Biochemist: The target is an archaeal Sm domain-containing protein: MEPSRKPLNVLSRSVNSYIIIKLKDGLEYRGVMTQCDGYMNIVLEGATEYLDGQPSTNYGNVFIRGNNILYIILDAKRQVPP

The starting binder is a nanobody: EVQLVESGGGLVQPGGSLTLSCAASGFTFSSYVMAWYRQAPGKKRELVAGITSSGGTFYMDSVKGRFTISRDNAKNSVYLQMNSLRAEDTAVYYCATNGNSGVIPLDADAYDLWGQGTLVTVSS

The predicted pose of the binder on its target:
């Protein structure tokens, strides 16, 4: 029938938490996820762009299309790069 | 010189259609997010639609299904096709960009280059 919705359930339970989103084009965004929908479209608050592990620009509130997402790291506020 | 120039505004009856164009010059258009904002008299500018360098789109709820944003990177242009226009769509429409390519900033202060605007009036 329909595919499993377990990843969407985990994602929705993490609303209002700090996450890291890697896009398919190689850019990474880190911020607090304030909204997500059933298509994995996401709004990040305080979103900072990372390029090659280095912060570049803070874009504030951003909308990210779900189909551009390669992966998401949840519970990221305690992850510090080496 | 780096600039954005909007065109295509005008007077139209309710239910009518218009296509707005925004021509970019002086920068690498294909790498940038482009957005359309509008400002009605006495109101704040509000994001109408945005499009990423890869073609991902965003629309405000009140225009979904009526407006379509598109881009033509060969012509350094972004377009807003506006259908089923209503009186509340009356506003000055602005094209905007920032140095980002992959996400659509939702706050106006994230955009650092703006056009001069083109007036759309929807009236019978």
């Amino acid at each position: 029938m329909e595919p499993s919705r377990k990843p969407l359930n985990v994602l929705s339970r993490s609303v209002n938490s700090y996450i890291i989103i890697k896009l398919k084009d190689g850019l990474e965004y880190r911020g607090v996820m304030t909204q997500c929908d059933g298509y994995m479209n996401i709004v990040l608050e305080g979103a900072t762009e990372y390029l090659d592990g280095q912060p570049s620009t803070n874009y504030g509130n951003v909308f990210i299309r779900g189909n551009n997402i390669l992966y998401i790291i949840l519970d990221a506020k305690r992850q510090v790069p080496p | 010189e780096v600039q954005l120039v909007e065109s295509g505004g005008g007077l139209v009856q309710p239910g009518g259609s218009l296509t707005l164009s925004c021509a970019a010059s002086g920068f690498t258009f294909s790498s940038y997010v482009m957005a359309w904002y509008r400002q009605a008299p006495g109101k704040k500018r509000e994001l109408v639609a945005g499009i990423t360098s890869s073609g991902g789109t965003f629309y405000m709820d009140s225009v979904k299904g009526r407006f379509t944003i598109s881009r033509d990177n060969a012509k350094n242009s972004v377009y807003l096709q506006m259908n089923s226009l209503r009186a509340e769509d009356t506003a000055v429409y602005y094209c905007a960009t920032n140095g980002n390519s992959g996400v659509i900033p939702l706050d106006a202060d994230a955009y650092d280059l703006w056009g001069q605007g083109t007036l759309v009036t929807v009236s019978s």

Where do they meet?

Structural biologist: Mainly along the target strand running through F63. Numbering each chain sequentially, without an antibody scheme, the binder's CDR3 residues I104 and L106 pair their backbones with target F63 and N61, while its V103 rests against target Y29, V62 and I64. All structures and effects here come from computed predictions, not measurements.

Biochemist: Does G to L at position 102 make the starting design a worse binder?

Structural biologist: No, it is predicted to be better. The CDR3 glycine only grazes target L23 and Y29, whereas leucine packs against target D25 and N68, probably covering surface that glycine leaves open. This becomes the working design.

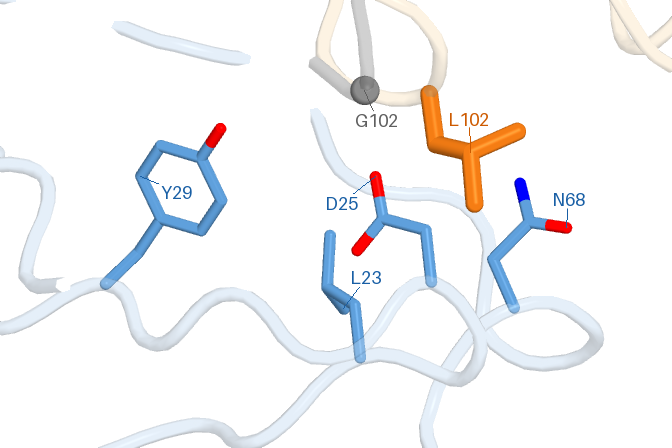
G to L at position 102, with the old residue gray, the new one orange, and target L23, D25, Y29 and N68 blue. Dashes in these pictures mark polar contacts in a single prediction; only those that persist from model to model count as bonds in the text.

Biochemist: What does I to F at position 104 do to affinity?

Structural biologist: It lowers predicted affinity, so isoleucine stays. Phenylalanine keeps the backbone bond and packing with target F63 and also reaches target R65. The added contact brings no benefit, perhaps because the ring's shape suits this strand pairing less well.

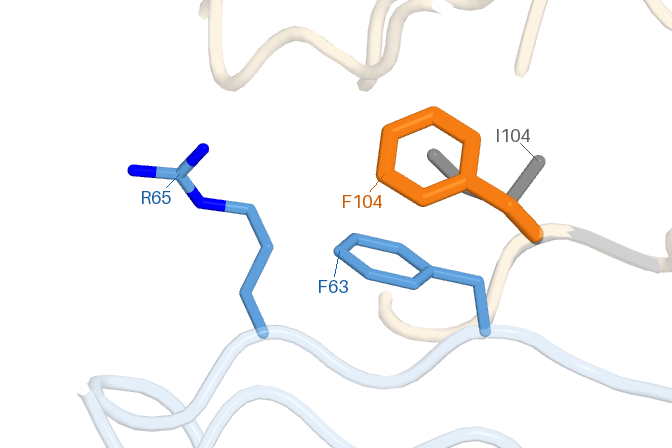
I to F at position 104, with target F63 and R65.

Biochemist: Does binding get worse or better with S to R at position 101?

Structural biologist: Most likely neither, by the prediction. Both residues merely brush target D25, so the new positive charge finds no salt bridge there. Serine stays.

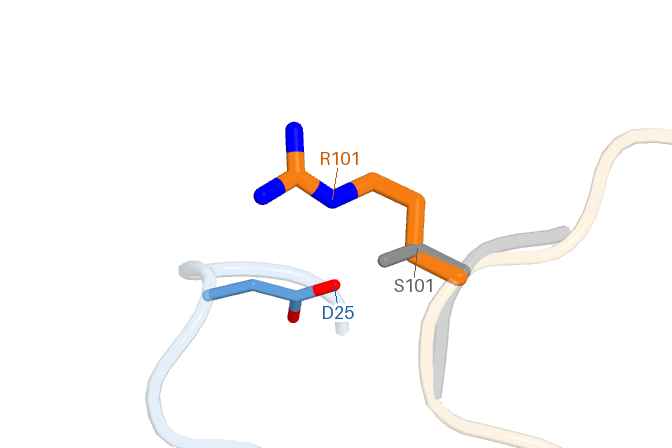
S to R at position 101, with target D25.

Biochemist: Take F to Y at position 58, L to G at 102, D to N at 107 and D to S at 109. Is binding tighter?

Structural biologist: No, it is predicted to be weaker, and none is kept. Glycine gives up the packing on target D25 and N68, and binder N107 loses aspartate's hydrogen bonds to target N61. Binder Y58 still meets target F63, position 109 stays out of steady contact, and binder S101 gains a hydrogen bond to target D25. The lost contacts may matter, but no mutation is isolated.

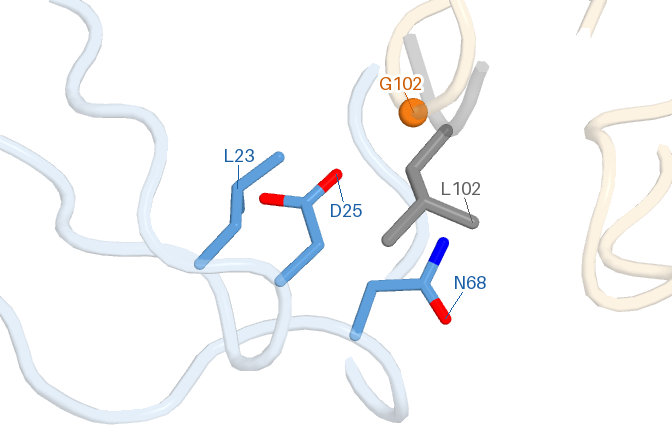
L to G at position 102, with target L23, D25 and N68.

Biochemist: Describe how N to Y at position 100 compares with the working design.

Structural biologist: It is modelled as binding far more weakly and is dropped. Asparagine hydrogen-bonds to target Y29, tyrosine bonds to target Y59 instead, and both pack against Y59. Possibly a bulky, rigid ring fits poorly beside those target tyrosines.

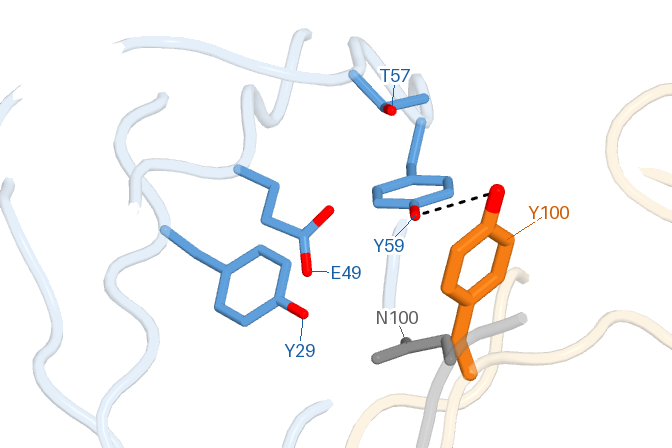
N to Y at position 100, with target Y29, E49, T57 and Y59.

Biochemist: With T to I at position 57, F to S at 58, N to R at 100 and I to L at 104, does binding match, exceed or fall short of the working design's?

Structural biologist: It falls far short in the prediction, so the set is discarded. Binder R100 trades the bond to target Y29 for a salt bridge with target E49 and a hydrogen bond to target Y59. The other mutated positions keep their contacts with target R65 and F63, but binder V103 loses target I64 while binder L102 picks up target L23. The cost cannot be assigned to one mutation.

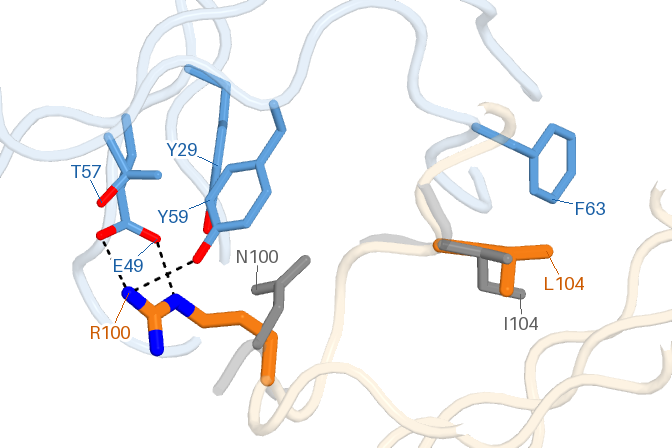
N to R at position 100 and I to L at 104, with target Y29, E49, T57, Y59 and F63.

Biochemist: Is binding worse with Y to K at position 32, F to Y at 58, L to G at 102 and D to N at 107?

Structural biologist: No, it is predicted to be about equivalent, and the working design stands. Positions 102 and 107 again loosen their hold on target D25, N68 and N61, while binder P105 gains packing on target Y59. Position 32, in CDR1, has no steady contact either way. The contacts don't settle why this fares better than the similar set that altered position 109.

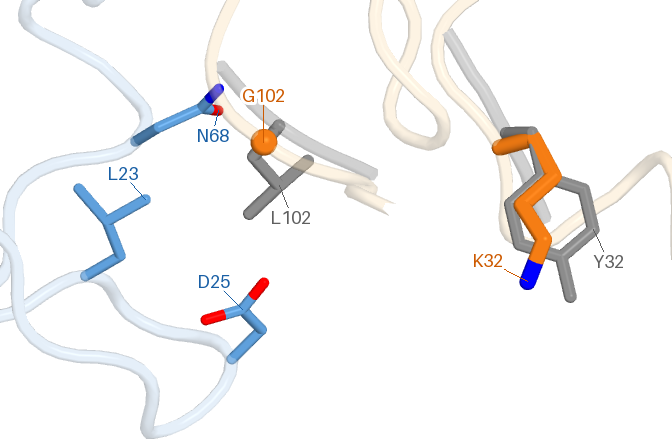
L to G at position 102 and Y to K at 32, with target L23, D25 and N68.

Biochemist: What happens to affinity with V to I at position 103, I to L at 104, P to L at 105 and A to D at 110?

Structural biologist: Predicted affinity drops sharply, and none is carried forward. The original residues at 103 and 104 cover target Y29, V62, F63 and I64, while those at 105 and 110 skim target Y59. The mutant cannot be placed reliably, so its contacts are unknown.

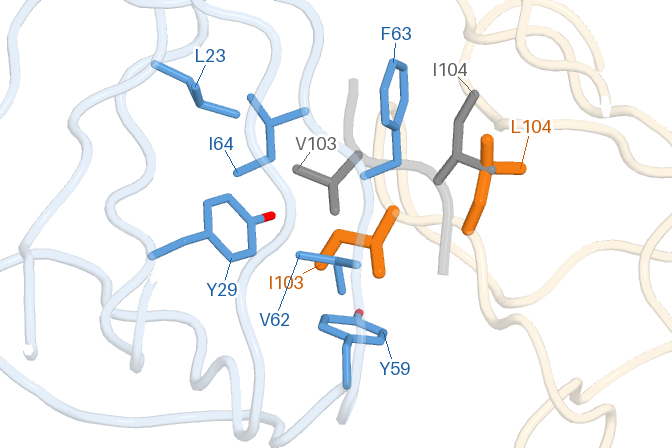
V to I at position 103 and I to L at 104, laid onto the earlier design's pose, with target L23, Y29, Y59, V62, F63 and I64.

Biochemist: Is binding worse or better with I to M at position 104?

Structural biologist: Most likely worse, the prediction says, so isoleucine remains. Methionine preserves the backbone bond to target F63 but no longer packs against it. A flexible, unbranched chain may settle less readily on that aromatic residue.

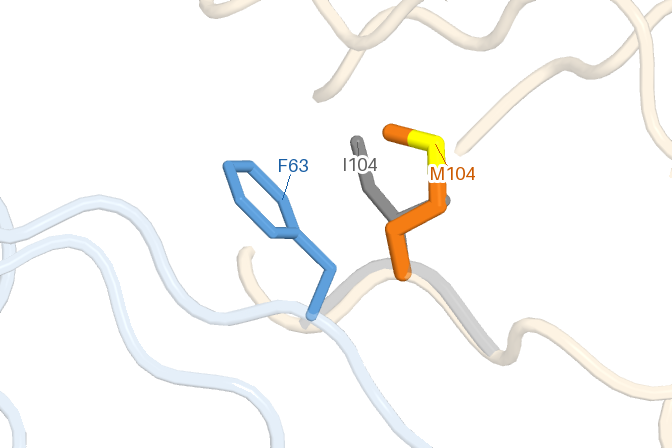
I to M at position 104, with target F63.

Biochemist: Does L to V at position 106 tighten binding?

Structural biologist: No, computed binding is far weaker, and leucine stays. It nestles among target V43, N61, V62 and F63 while bonding to the N61 backbone. Valine yields no trustworthy placement; plausibly it is too short to fill that largely hydrophobic patch.

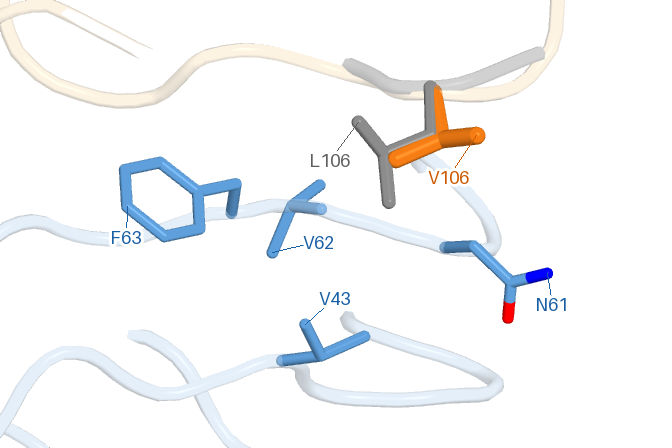
L to V at position 106, with target V43, N61, V62 and F63.

Biochemist: How does the design with I to L at position 104 bind?

Structural biologist: More weakly than the working design, as modelled, so it is set aside. Both isomers bond to and pack against target F63, so the contacts don't explain it. Isoleucine branches next to the backbone, which may favor the extended shape needed for strand pairing.

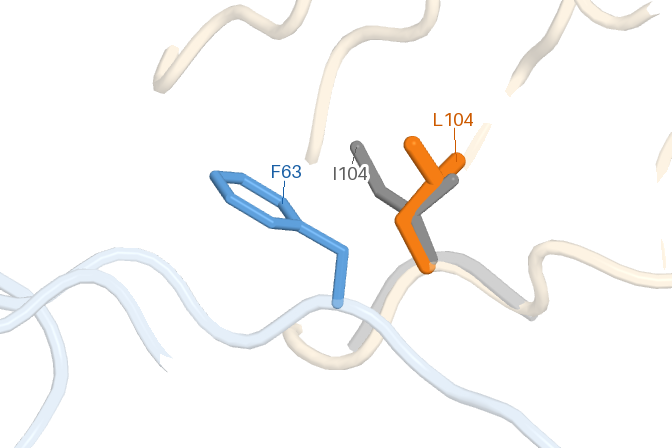
I to L at position 104, with target F63.

Biochemist: Does I to S at position 104 retain, exceed or fall short of the working design's binding?

Structural biologist: It is predicted to fall far short and is not kept. No dependable bound arrangement emerges. Small, polar serine presumably cannot replace isoleucine's hydrophobic contact with target F63.

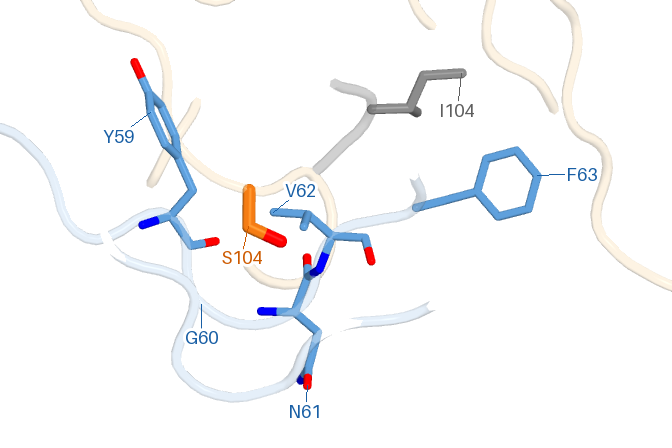
I to S at position 104, laid onto the earlier design's pose, with target Y59, G60, N61, V62 and F63.

Biochemist: Is F to Y at position 58, alone, worse for binding?

Structural biologist: No, predicted binding is about the same, and phenylalanine stays in the working design. Either CDR2 ring lies against target F63, so the hydroxyl seems tolerated. Binder L102 also gains contact with target L23, without evident benefit.

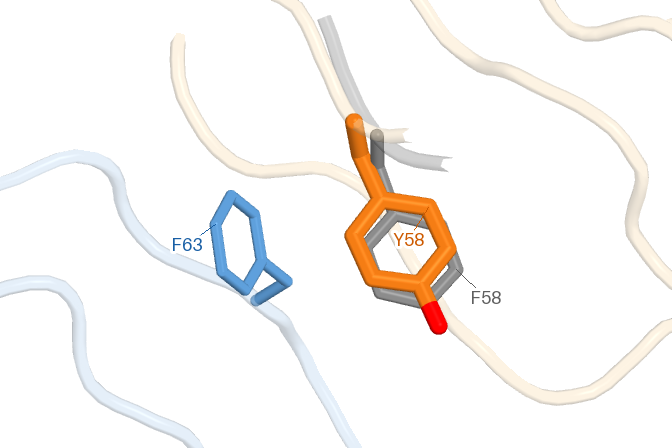
F to Y at position 58, with target F63.

Biochemist: What do T to Y at position 57, L to H at 102, V to L at 103 and L to V at 106 do to affinity?

Structural biologist: They greatly lower predicted affinity and are all dropped. The binder's placement becomes uncertain, so I cannot say whether the backbone bond to target R65 or the CDR3 packing survives. Valine at 106 is very costly alone and could suffice to explain this.

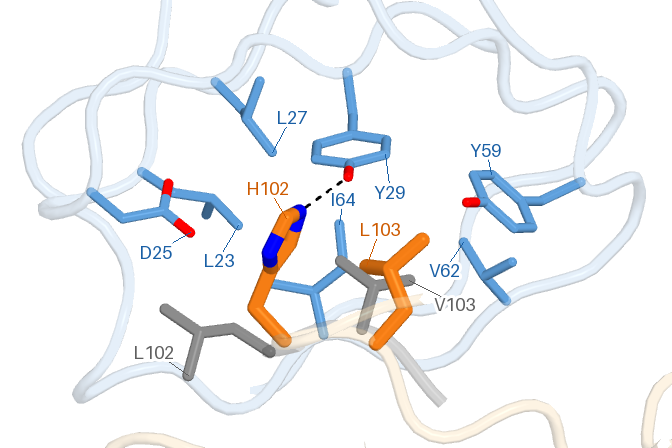
L to H at position 102 and V to L at 103, with target L23, D25, L27, Y29, Y59, V62 and I64.

Biochemist: Does binding get worse or better with S to D at position 54?

Structural biologist: Better, most likely, according to the prediction, and aspartate joins the working design. The CDR2 serine lightly touches target N68, and aspartate lightly touches target N67 as well. A carboxylate could suit those amides, but such faint contacts don't establish the cause.

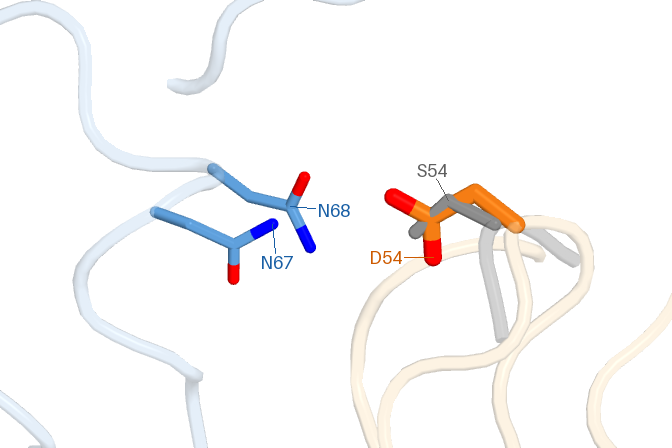
S to D at position 54, with target N67 and N68.

Biochemist: Is binding tighter with S to T at position 31, F to Y at 58, N to R at 100 and V to I at 103?

Structural biologist: Yes, it is predicted to be tighter, and all four enter the working design. Binder R100 gives up target Y29 for a salt bridge with target E49 and a hydrogen bond to target Y59. Binder I103 keeps target Y29 and I64 and exchanges V62 for Y59. Binder Y58 stays on target F63, and T31 has no steady partner. Charge pairing and extra hydrophobic bulk may help, but arginine also appears in a much poorer combination, so the credit belongs to the set.

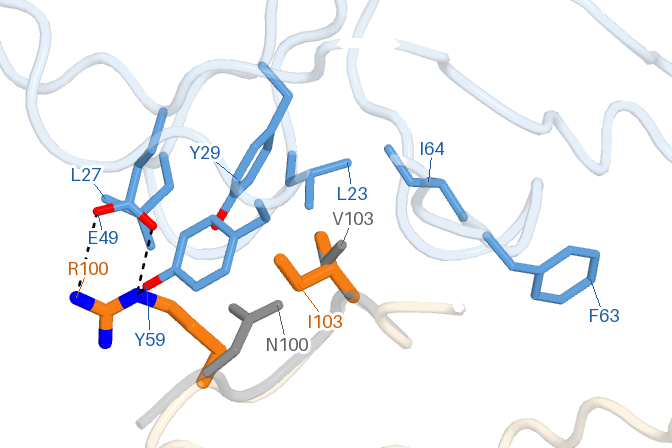
V to I at position 103 and N to R at 100, with target L23, L27, Y29, E49, Y59, F63 and I64.

Biochemist: Describe binding with T to S at position 31.

Structural biologist: It is expected to bind much as the working design does. Neither CDR1 residue holds a contact with the target, suggesting that threonine contributes little to the preceding gain. It stays nonetheless.

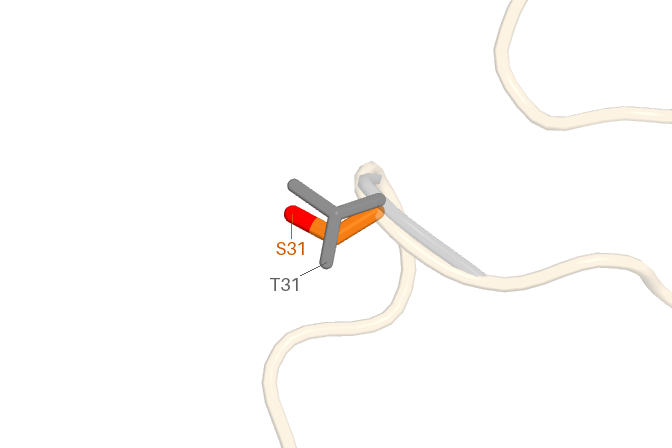
T to S at position 31, with no target residue close enough to draw.

Biochemist: Does G to I at position 56 retain, exceed or fall short of the working design's binding?

Structural biologist: It retains it in the prediction, and glycine stays. Glycine only grazes target R65, while isoleucine packs against target R65 and N67. Hydrophobic contact with these polar residues may be worth little.

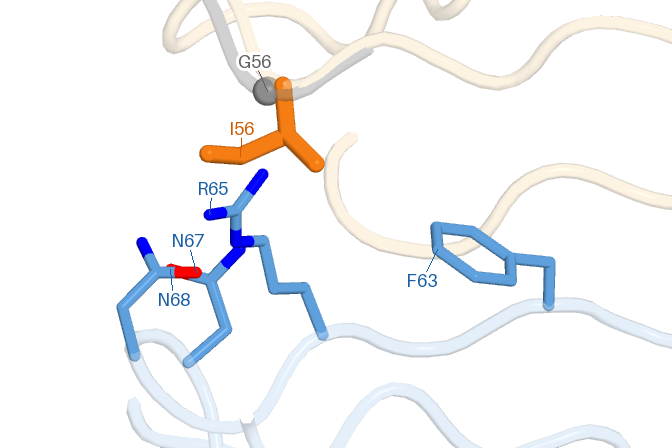
G to I at position 56, with target F63, R65, N67 and N68.

Biochemist: Which design is best overall?

Structural biologist: The one carrying T31, D54, Y58, R100, L102 and I103: EVQLVESGGGLVQPGGSLTLSCAASGFTFSTYVMAWYRQAPGKKRELVAGITSDGGTYYMDSVKGRFTISRDNAKNSVYLQMNSLRAEDTAVYYCATNGRSLIIPLDADAYDLWGQGTLVTVSS

It is predicted to bind far better than the starting nanobody, with a confidently modelled interface. In this complex, binder D54 forms a salt bridge with target K24 and a hydrogen bond to target N67.

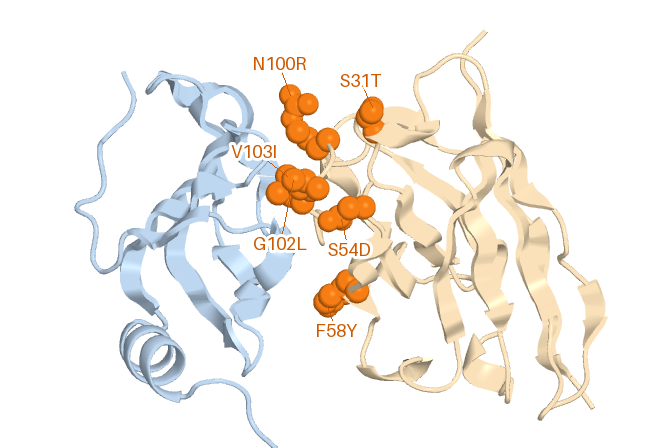
The whole final complex, with the target pale blue, the binder pale orange and the side chains that differ from the start as orange spheres.

Biochemist: So what does this target want from a binder?

Structural biologist: The predictions favor a CDR3 whose backbone pairs with target N61 and F63, with isoleucine at 104 and leucine at 106 supplying closely fitted hydrophobic packing. Around that core, they favor leucine at 102 against target K24, D25 and N68, and aspartate at 54 near target K24 and N67, each supported by a single mutation.

Arginine at 100 facing target E49 and isoleucine at 103 among target Y29, Y59 and I64 are favored only as part of a set. Either phenylalanine or tyrosine serves at 58. Aspartate at 107 supplies hydrogen bonds to target N61, though its value is never isolated.

The predictions argue against tyrosine at 100, against shortening 106 to valine, and against phenylalanine, methionine, leucine or especially serine at 104. Along this strand, side-chain shape appears to matter as well as hydrophobicity.